# Substitutions in a minibinder against a fungal eliciting plant response-like protein

The target is an eliciting plant response-like protein from Dikarya, and the sequence used may represent a single domain of it.

Target sequence: MSFFFATIFTSVLLAVTKADTLGYDDAYGNAGASLQDVACSTGSNGLITKGFNTFGDLPTFPAIGSAYVVDDWNSAGCGTCWNLEYTNSTGQKLSITFTAIDVSGGGFYTSVNSLDYLTGGNGEQWGVIDVTATEVDASACGL

The starting design was a 63-residue minibinder.

Starting sequence: MMTPEEMERLIEKYRKEGVPKPPKEFSEELMKYNQATPEGKRLFKAYREAQREIIKEKRRREQ

Computed backbone of the complex, before any changes:
Amino acid sequence: MSFFFATIFTSVLLAVTKADTLGYDDAYGNAGASLQDVACSTGSNGLITKGFNTFGDLPTFPAIGSAYVVDDWNSAGCGTCWNLEYTNSTGQKLSITFTAIDVSGGGFYTSVNSLDYLTGGNGEQWGVIDVTATEVDASACGL
Amino acid sequence: MMTPEEMERLIEKYRKEGVPKPPKEFSEELMKYNQATPEGKRLFKAYREAQREIIKEKRRREQ
């Protein structure tokens, strides 16, 4: 009896969502880059299908990139819109409105420009930050 | 440090076995490693390049 309570109590709370991670991939800062080169390109869920051609065509550029919800070409996670909020060491909060366009392999990756904005210019140096990620309606990303 | 031959082997490995997709919590820890050191950044870049080639191949087959 008591083993089940202890096990359930310990394990169930460790599944509660931790902060997500946000890193950068320089590719996402290139406005002229083709959406053909990402997982969310063609197909029924792709961004080319929705009428966009380059990264710079996306309304939230340069706040775009890869997200763990995009698992493959034409994923259901393609074109999902996220509020990514960073809280600095003094408790100040900044956020970006981020469009998922690509597979990540885990966490979020965006342009270095977006990471620098969130960190006050420390994005490239720090490389990765913890964010609070909240999915929002696609219309917030102009989709 | 990744030669063209090493990259082609990585792409072939991913083609045969699938691109690694670790659980979210584990991948977040790997991301911190991959961004913390020059070697980690290099390996992550290689992983992303190989992954993109696999995605392009899948798109071509299914379009």
């Amino acid at each position: 009896m008591s083993f089940f309570f202890a096990t359930i109590f310990t394990s169930v709370l460790l599944a509660v969502t931790k902060a997500d991670t946000l890193g950068y991939d320089d590719a996402y800062g290139n406005a002229g880059a083709s959406l053909q080169d990402v997982a969310c390109s063609t197909g029924s869920n792709g961004l080319i299908t929705k009428g966009f051609n380059t990264f710079g065509d996306l309304p939230t550029f340069p706040a775009i990139g890869s997200a763990y919800v995009v698992d493959d070409w034409n994923s259901a996670g393609c074109g999902t819109c996220w509020n990514l909020e960073y809280t600095n060491s003094t408790g100040q909060k900044l956020s970006i409105t981020f469009t998922a366009i690509d597979v990540s392999g885990g966490g979020f990756y965006t342009s270095v420009n977006s990471l620098d904005y969130l960190t006050g210019g420390n994005g490239e140096q720090w490389g990765v930050i913890d964010v609070t990620a909240t999915e929002v309606d696609a219309s917030a990303c102009g989709l | 440090m990744m030669t063209p031959e090493e990259m082609e082997r990585l792409i072939e490995k991913y083609r045969k076995e699938g691109v690694p997709k670790p659980p979210k919590e584990f991948s977040e820890e790997l991301m911190k490693y991959n961004q913390a050191t020059p070697e980690g950044k290099r390996l992550f870049k290689a992983y992303r390049e190989a992954q993109r080639e696999i995605i392009k191949e899948k798109r071509r087959r299914e379009q």

The site on the target spans strands bearing Thr21, Tyr24 and Tyr109, acidic residues including Asp25, Asp71, Asp72 and Asp102, and loops bearing Ala39, Trp73 and Val103. The starting binder met it mainly with its second and third helices. None of these binders was made or assayed, so every structure and binding effect described here is computed.

## R48V

Predicted binding for R48V was weaker than for the starting design. The binder's Arg48, in the third helix, had formed salt bridges with the target's Asp25 and Asp102 and hydrogen bonds to Tyr28 and the Val103 backbone. Valine is too short and nonpolar to do either, which may explain the loss in this setting. The candidate could not be placed reliably on the target.

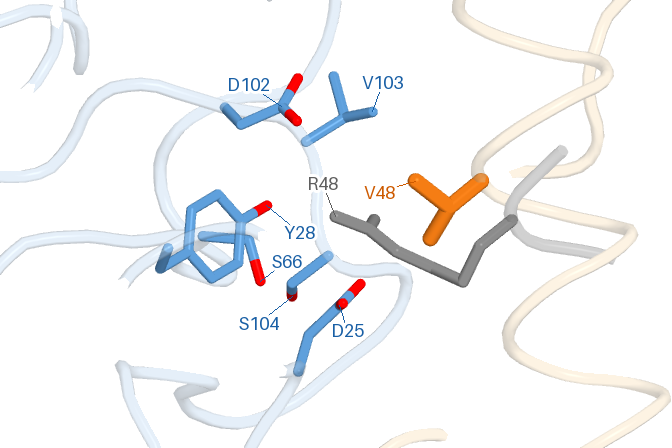
R48V beside target Asp25, Tyr28, Asp102 and Val103, with the old side chain in gray, the new one in orange and target residues in blue. Each close-up shows one of several predicted models, with close polar atoms joined by dashes; the text goes by what most predictions agree on, which may be fewer bonds.

## M31R + I55L

The computed verdict on M31R + I55L was a loss. The binder's Met31, in the second helix, had rested against the target's Thr21, Leu22, Tyr109 and Val128, while Ile55, in the third, lay against Ala39, Asp72, Trp73 and Val103. The pair added a charge at one patch and changed side-chain branching at the other. With no dependable binding geometry, their effects could not be separated.

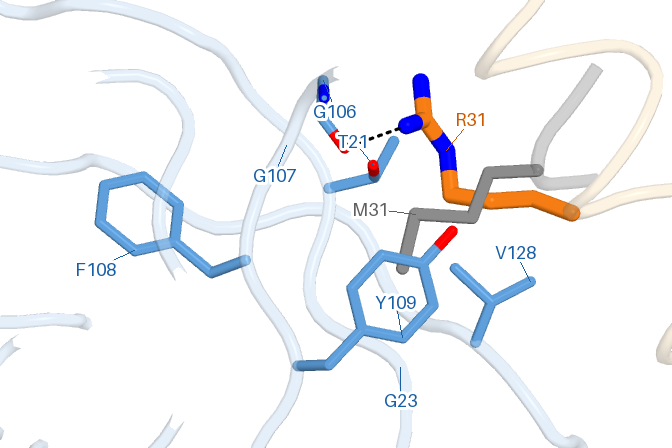
M31R near target Thr21, Phe108, Tyr109 and Val128.

## M31R

M31R alone diminished predicted binding, so the leucine was not needed to produce a loss. Arginine keeps a long, flexible stem like methionine's, but its charged tip needs polar partners. It may not have found them in this version of the binder, although the modelled complex was too uncertain to tell.

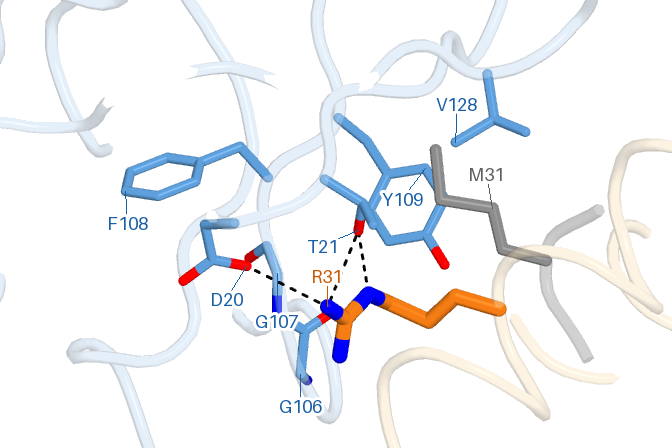
M31R with target Asp20, Thr21, Tyr109 and Val128.

## E28T + E62K

Applied to the starting design, E28T + E62K was predicted to disfavor binding. The binder's Glu28, in the second helix, had touched the target's Thr21 while sitting close to the like charge of Asp20. Glu62, late in the third helix, had leaned on Trp73. Removing a repulsion and offering lysine to an aromatic ring are both chemically reasonable, so the old contacts did not explain the result, and no trustworthy new arrangement emerged.

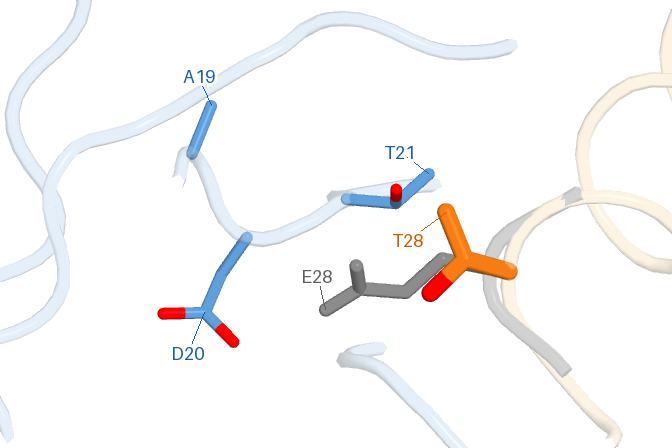
E28T beside target Ala19, Asp20 and Thr21.

## R59L

Modelled binding for R59L fell below that of the starting design. The binder's Arg59, in the third helix, had hydrogen-bonded to the side chain and backbone of the target's Gln36 and lain against Trp73. Leucine can cover a ring but cannot donate side-chain hydrogen bonds, a plausible reason why its placement was uncertain.

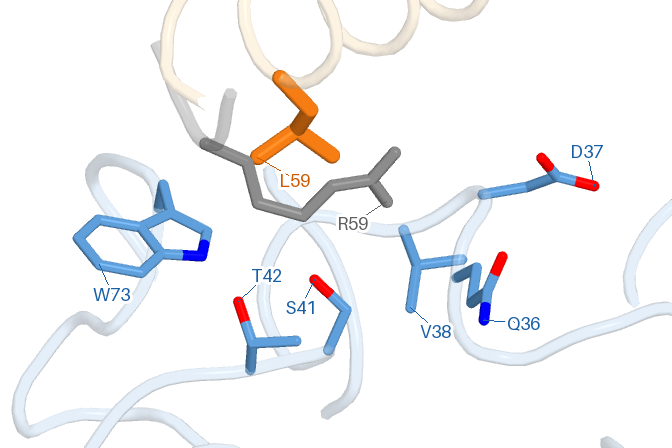
R59L near target Gln36, Thr42 and Trp73.

## E25M + I55F

E25M + I55F came out as a predicted loss, with no well-defined complex. The binder's Glu25, in the second helix, had touched the target's Lys18, and methionine removed the charge that complemented it. Phenylalanine put a large, rigid ring where Ile55 had fitted between Ala39 and Trp73. Either change could have been responsible.

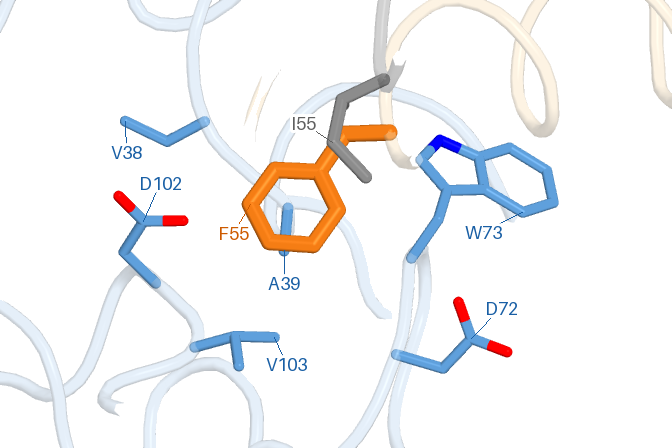
I55F among target Ala39, Asp72, Trp73 and Val103.

## K24E + K58Y

Binding was computed to be diminished by K24E + K58Y. The binder's Lys24, in the second helix, had paired with the target's Asp20 and touched Tyr68, while Lys58, in the third, had paired with Asp72. Reversing one charge and neutralizing the other probably suited this acidic surface poorly, but neither was isolated and the binder's position was unresolved.

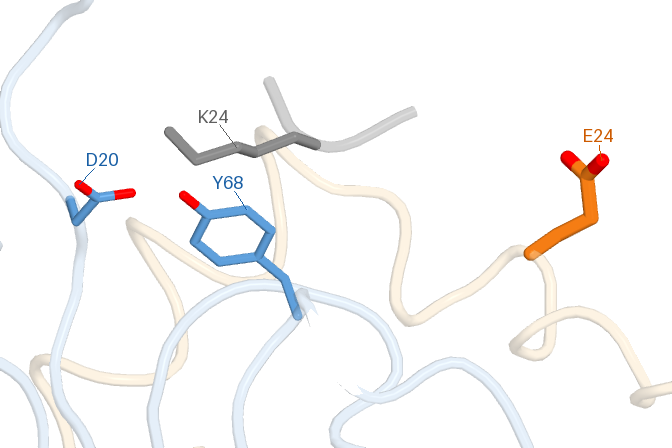
K24E near target Asp20 and Tyr68, with the variant laid onto the earlier design's pose.

## R59W

R59W was predicted to disfavor binding and gave no convincing fit. Tryptophan offers a broad surface to the target's Trp73, but lacks arginine's charge and flexible hydrogen-bonding reach toward Gln36. Together with R59L, this suggested that hydrophobic bulk could not replace the binder's Arg59.

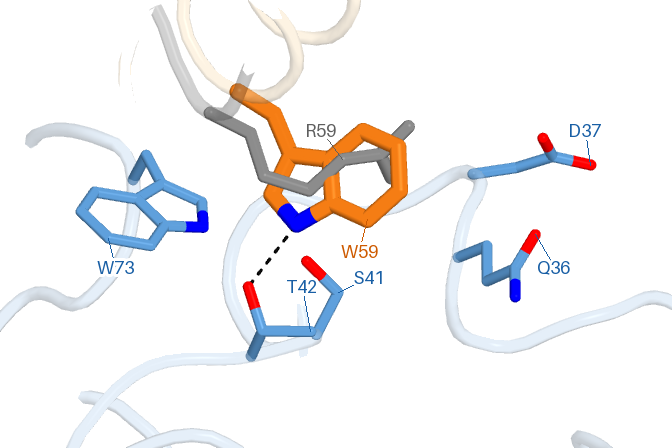
R59W beside target Gln36, Thr42 and Trp73.

## K32N

Expected binding strength for K32N was lower than for the starting design, which remained the best design so far. The binder's Lys32, in the second helix, had lain along the target's Val128 and formed a salt bridge with Asp130. Short, neutral asparagine probably gave up both, though no reliable structure confirmed this.

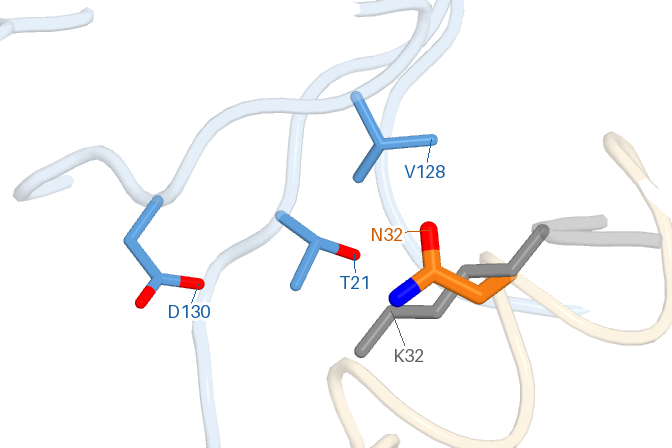
K32N near target Thr21, Val128 and Asp130.

## P20A

The computed verdict on P20A was a large gain. The binder's Pro20, in the loop before the second helix, had made no consistent contact, whereas Ala20 touched the target's Asp72 and the binder shifted its position. Its Lys21 traded a hydrogen bond to the Asp71 backbone for one to the Tyr68 backbone and settled against Asp71 and Val103. The binder's Lys24 lost its salt bridge with the target's Asp20, but Glu28 also escaped that residue's like charge.

Proline restricts the backbone, so freeing the loop may have mattered more than the small new contact. This candidate became the best design so far, and P20A was carried forward.

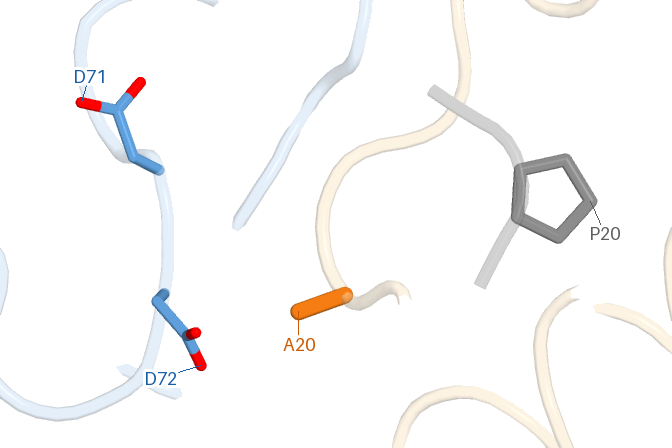
P20A near target Asp71 and Asp72, with the old binder laid onto the new pose.

## A20H + R48A

Predicted binding was greatly diminished by A20H + R48A, and the complex became uncertain. Histidine may have crowded the spot where the binder's Ala20 met the target's Asp72. Alanine removed the side chain of Arg48, which by then bridged to the target's Asp25 and touched its Ala27. The loss could not be assigned to either substitution.

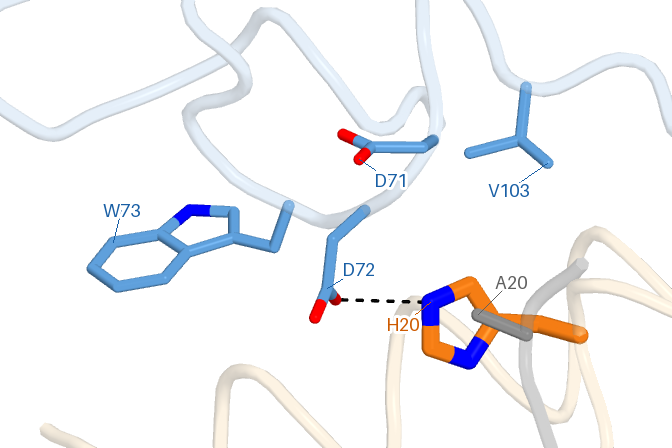
A20H beside target Asp71, Asp72, Trp73 and Val103.

## A36K + R48E

Applied to the best design so far, A36K + R48E was roughly binding-neutral in the prediction. The binder's Ala36, in the loop after the second helix, had touched the target's Glu124 and made a backbone hydrogen bond to Tyr24. Lys36 lost that bond but added a salt bridge with Glu124, while Glu48 replaced attraction to Asp25 with like-charge contact.

Elsewhere, the binder's Ser27 and Leu30 gained contacts with the target's Tyr109, and Asn34 lost hydrogen bonds to Tyr24 and Glu124. Gains and losses may have cancelled, and Arg48 was evidently replaceable in this combination. The pair was not kept.

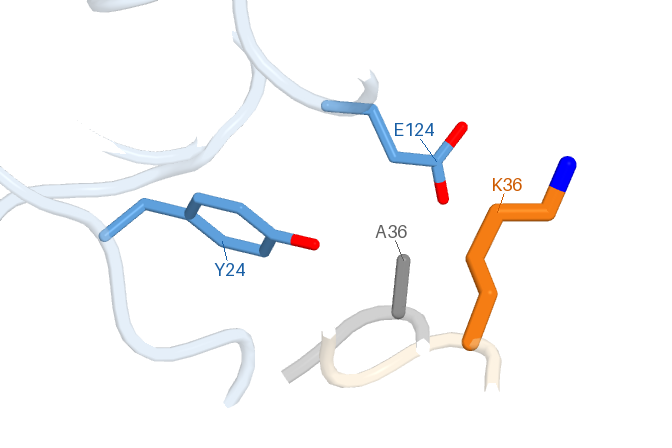
A36K near target Tyr24 and Glu124.

## F44Y

Modelled binding for F44Y was about level with the best design so far. The binder's Phe44, in the third helix, had lain against the target's Tyr109. Tyrosine retained that contact and added a hydrogen bond to Asp25. The binder's Asn34 and Gln35 also switched hydrogen-bond partners, so the net effect looked like an exchange of interactions. Phe44 stayed.

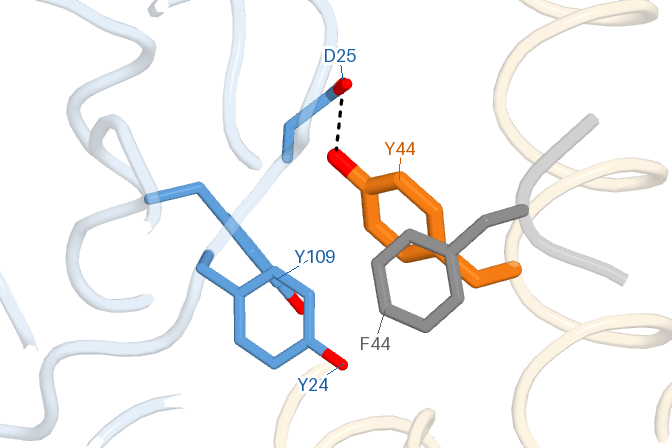
F44Y beside target Tyr24, Asp25 and Tyr109.

## K21A

K21A came out as a predicted loss. The binder's loop residue Lys21 had formed a salt bridge with the target's Asp71, hydrogen-bonded to the Tyr68 backbone and stretched along Val103, Ser104 and Gly105. Alanine kept only a touch on Asp71, and the neighboring Ala20 lost Asp72. Lysine's length and charge both appeared to help anchor the loop.

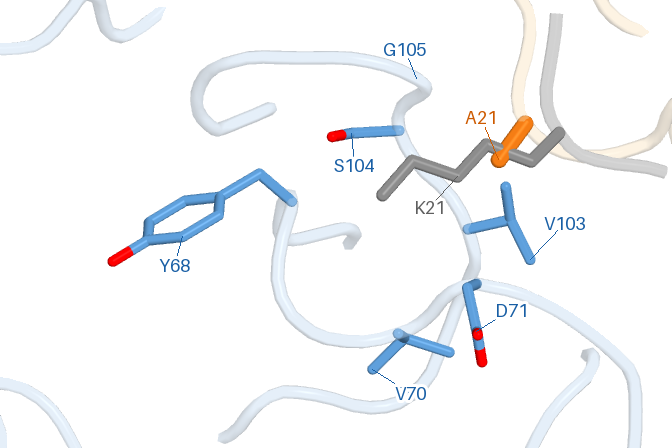
K21A among target Tyr68, Asp71, Val103, Ser104 and Gly105.

## L30E + I55V

Binding was computed to be sharply diminished by L30E + I55V, with no credible placement on the target. The binder's Leu30, in the second helix, had only grazed the target's Tyr109, and glutamate put a charge at that hydrophobic spot. Valine shortened the side chain that met Ala39, Asp72 and Trp73. Every candidate that replaced Ile55 fared worse, but each also carried another substitution.

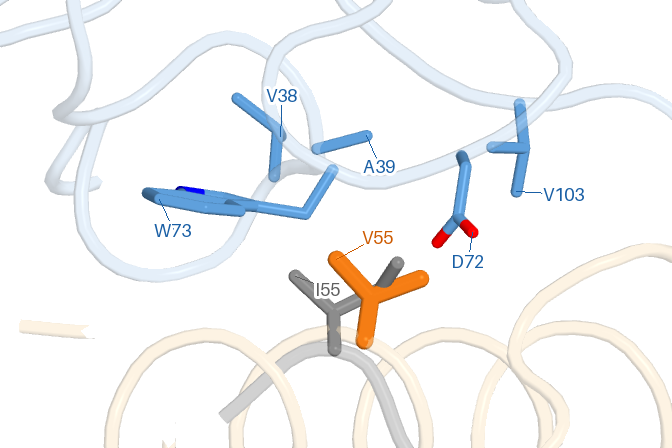
I55V near target Ala39, Asp72 and Trp73.

## S27A + M31R

Applied to the best design so far, S27A + M31R was predicted to favor binding. In the binder's second helix, Ala27 kept serine's contact with the target's Gly105. Arg31 preserved methionine's packing against Thr21, Tyr109 and Val128, and added hydrogen bonds to the Thr21 side chain and the backbones of Thr21, Gly106 and Phe108. A few contacts disappeared elsewhere, including the hydrogen bond from the binder's Arg59 to the target's Ser41.

M31R had weakened predicted binding in the starting design. The shift that came with P20A, the smaller neighbor at position 27, or both may have let arginine reach its partners. Neither substitution was isolated in this background, and both were kept.

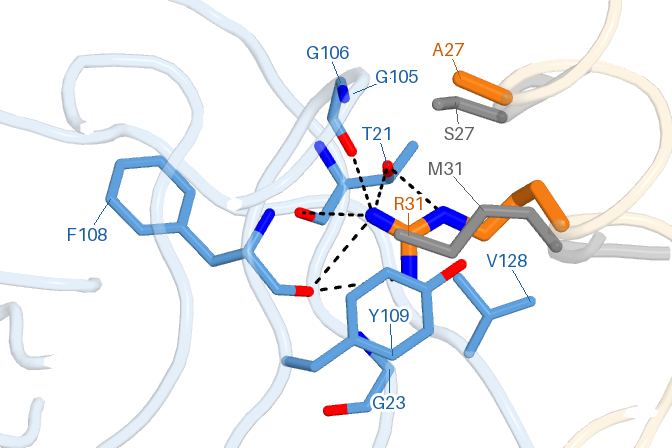
S27A + M31R with target Thr21, Gly105, Gly106, Phe108, Tyr109 and Val128.

## The final design and what the target wants

The best design overall carried P20A + S27A + M31R. Its predicted binding was far better than at the start, and its interface was modelled with confidence.

Final sequence: MMTPEEMERLIEKYRKEGVAKPPKEFAEELRKYNQATPEGKRLFKAYREAQREIIKEKRRREQ

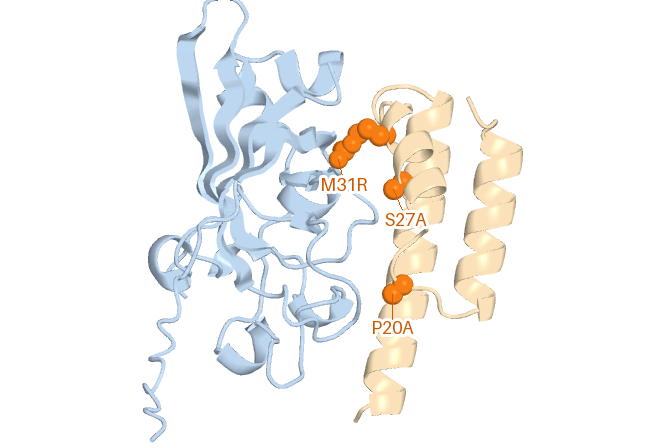
The whole final complex, with the target in pale blue, the binder in pale orange and the side chains that differ from the start as orange spheres.

The predictions favored alanine over proline at binder position 20, followed by a long, positive Lys21 reaching the target's Asp71 and Tyr68. Arginine at 31 packed and hydrogen-bonded between the target's Thr21 and Phe108, but was favored only alongside Ala20 and Ala27. The binder's polar Asn34 and Gln35 engaged the region around the target's Tyr24.

In the third helix, position 44 accepted either phenylalanine or tyrosine against the target's Tyr109. The binder's hydrophobic Ile55 and hydrogen-bonding Arg59 met Trp73, with Arg59 also reaching Gln36. Arg48, Arg52 and Lys58 complemented the target's Asp25, Asp102 and Asp72, respectively, although Arg48 was negotiable in one combination.

The predictions argued against shortening Lys21 and, in the starting design, against hydrophobic replacements at 59, valine at 48 and asparagine at 32. Paired losses suggested more tentative caution about bulk at 20, acidic residues at 24 or 30, and replacing Ile55 or Lys58.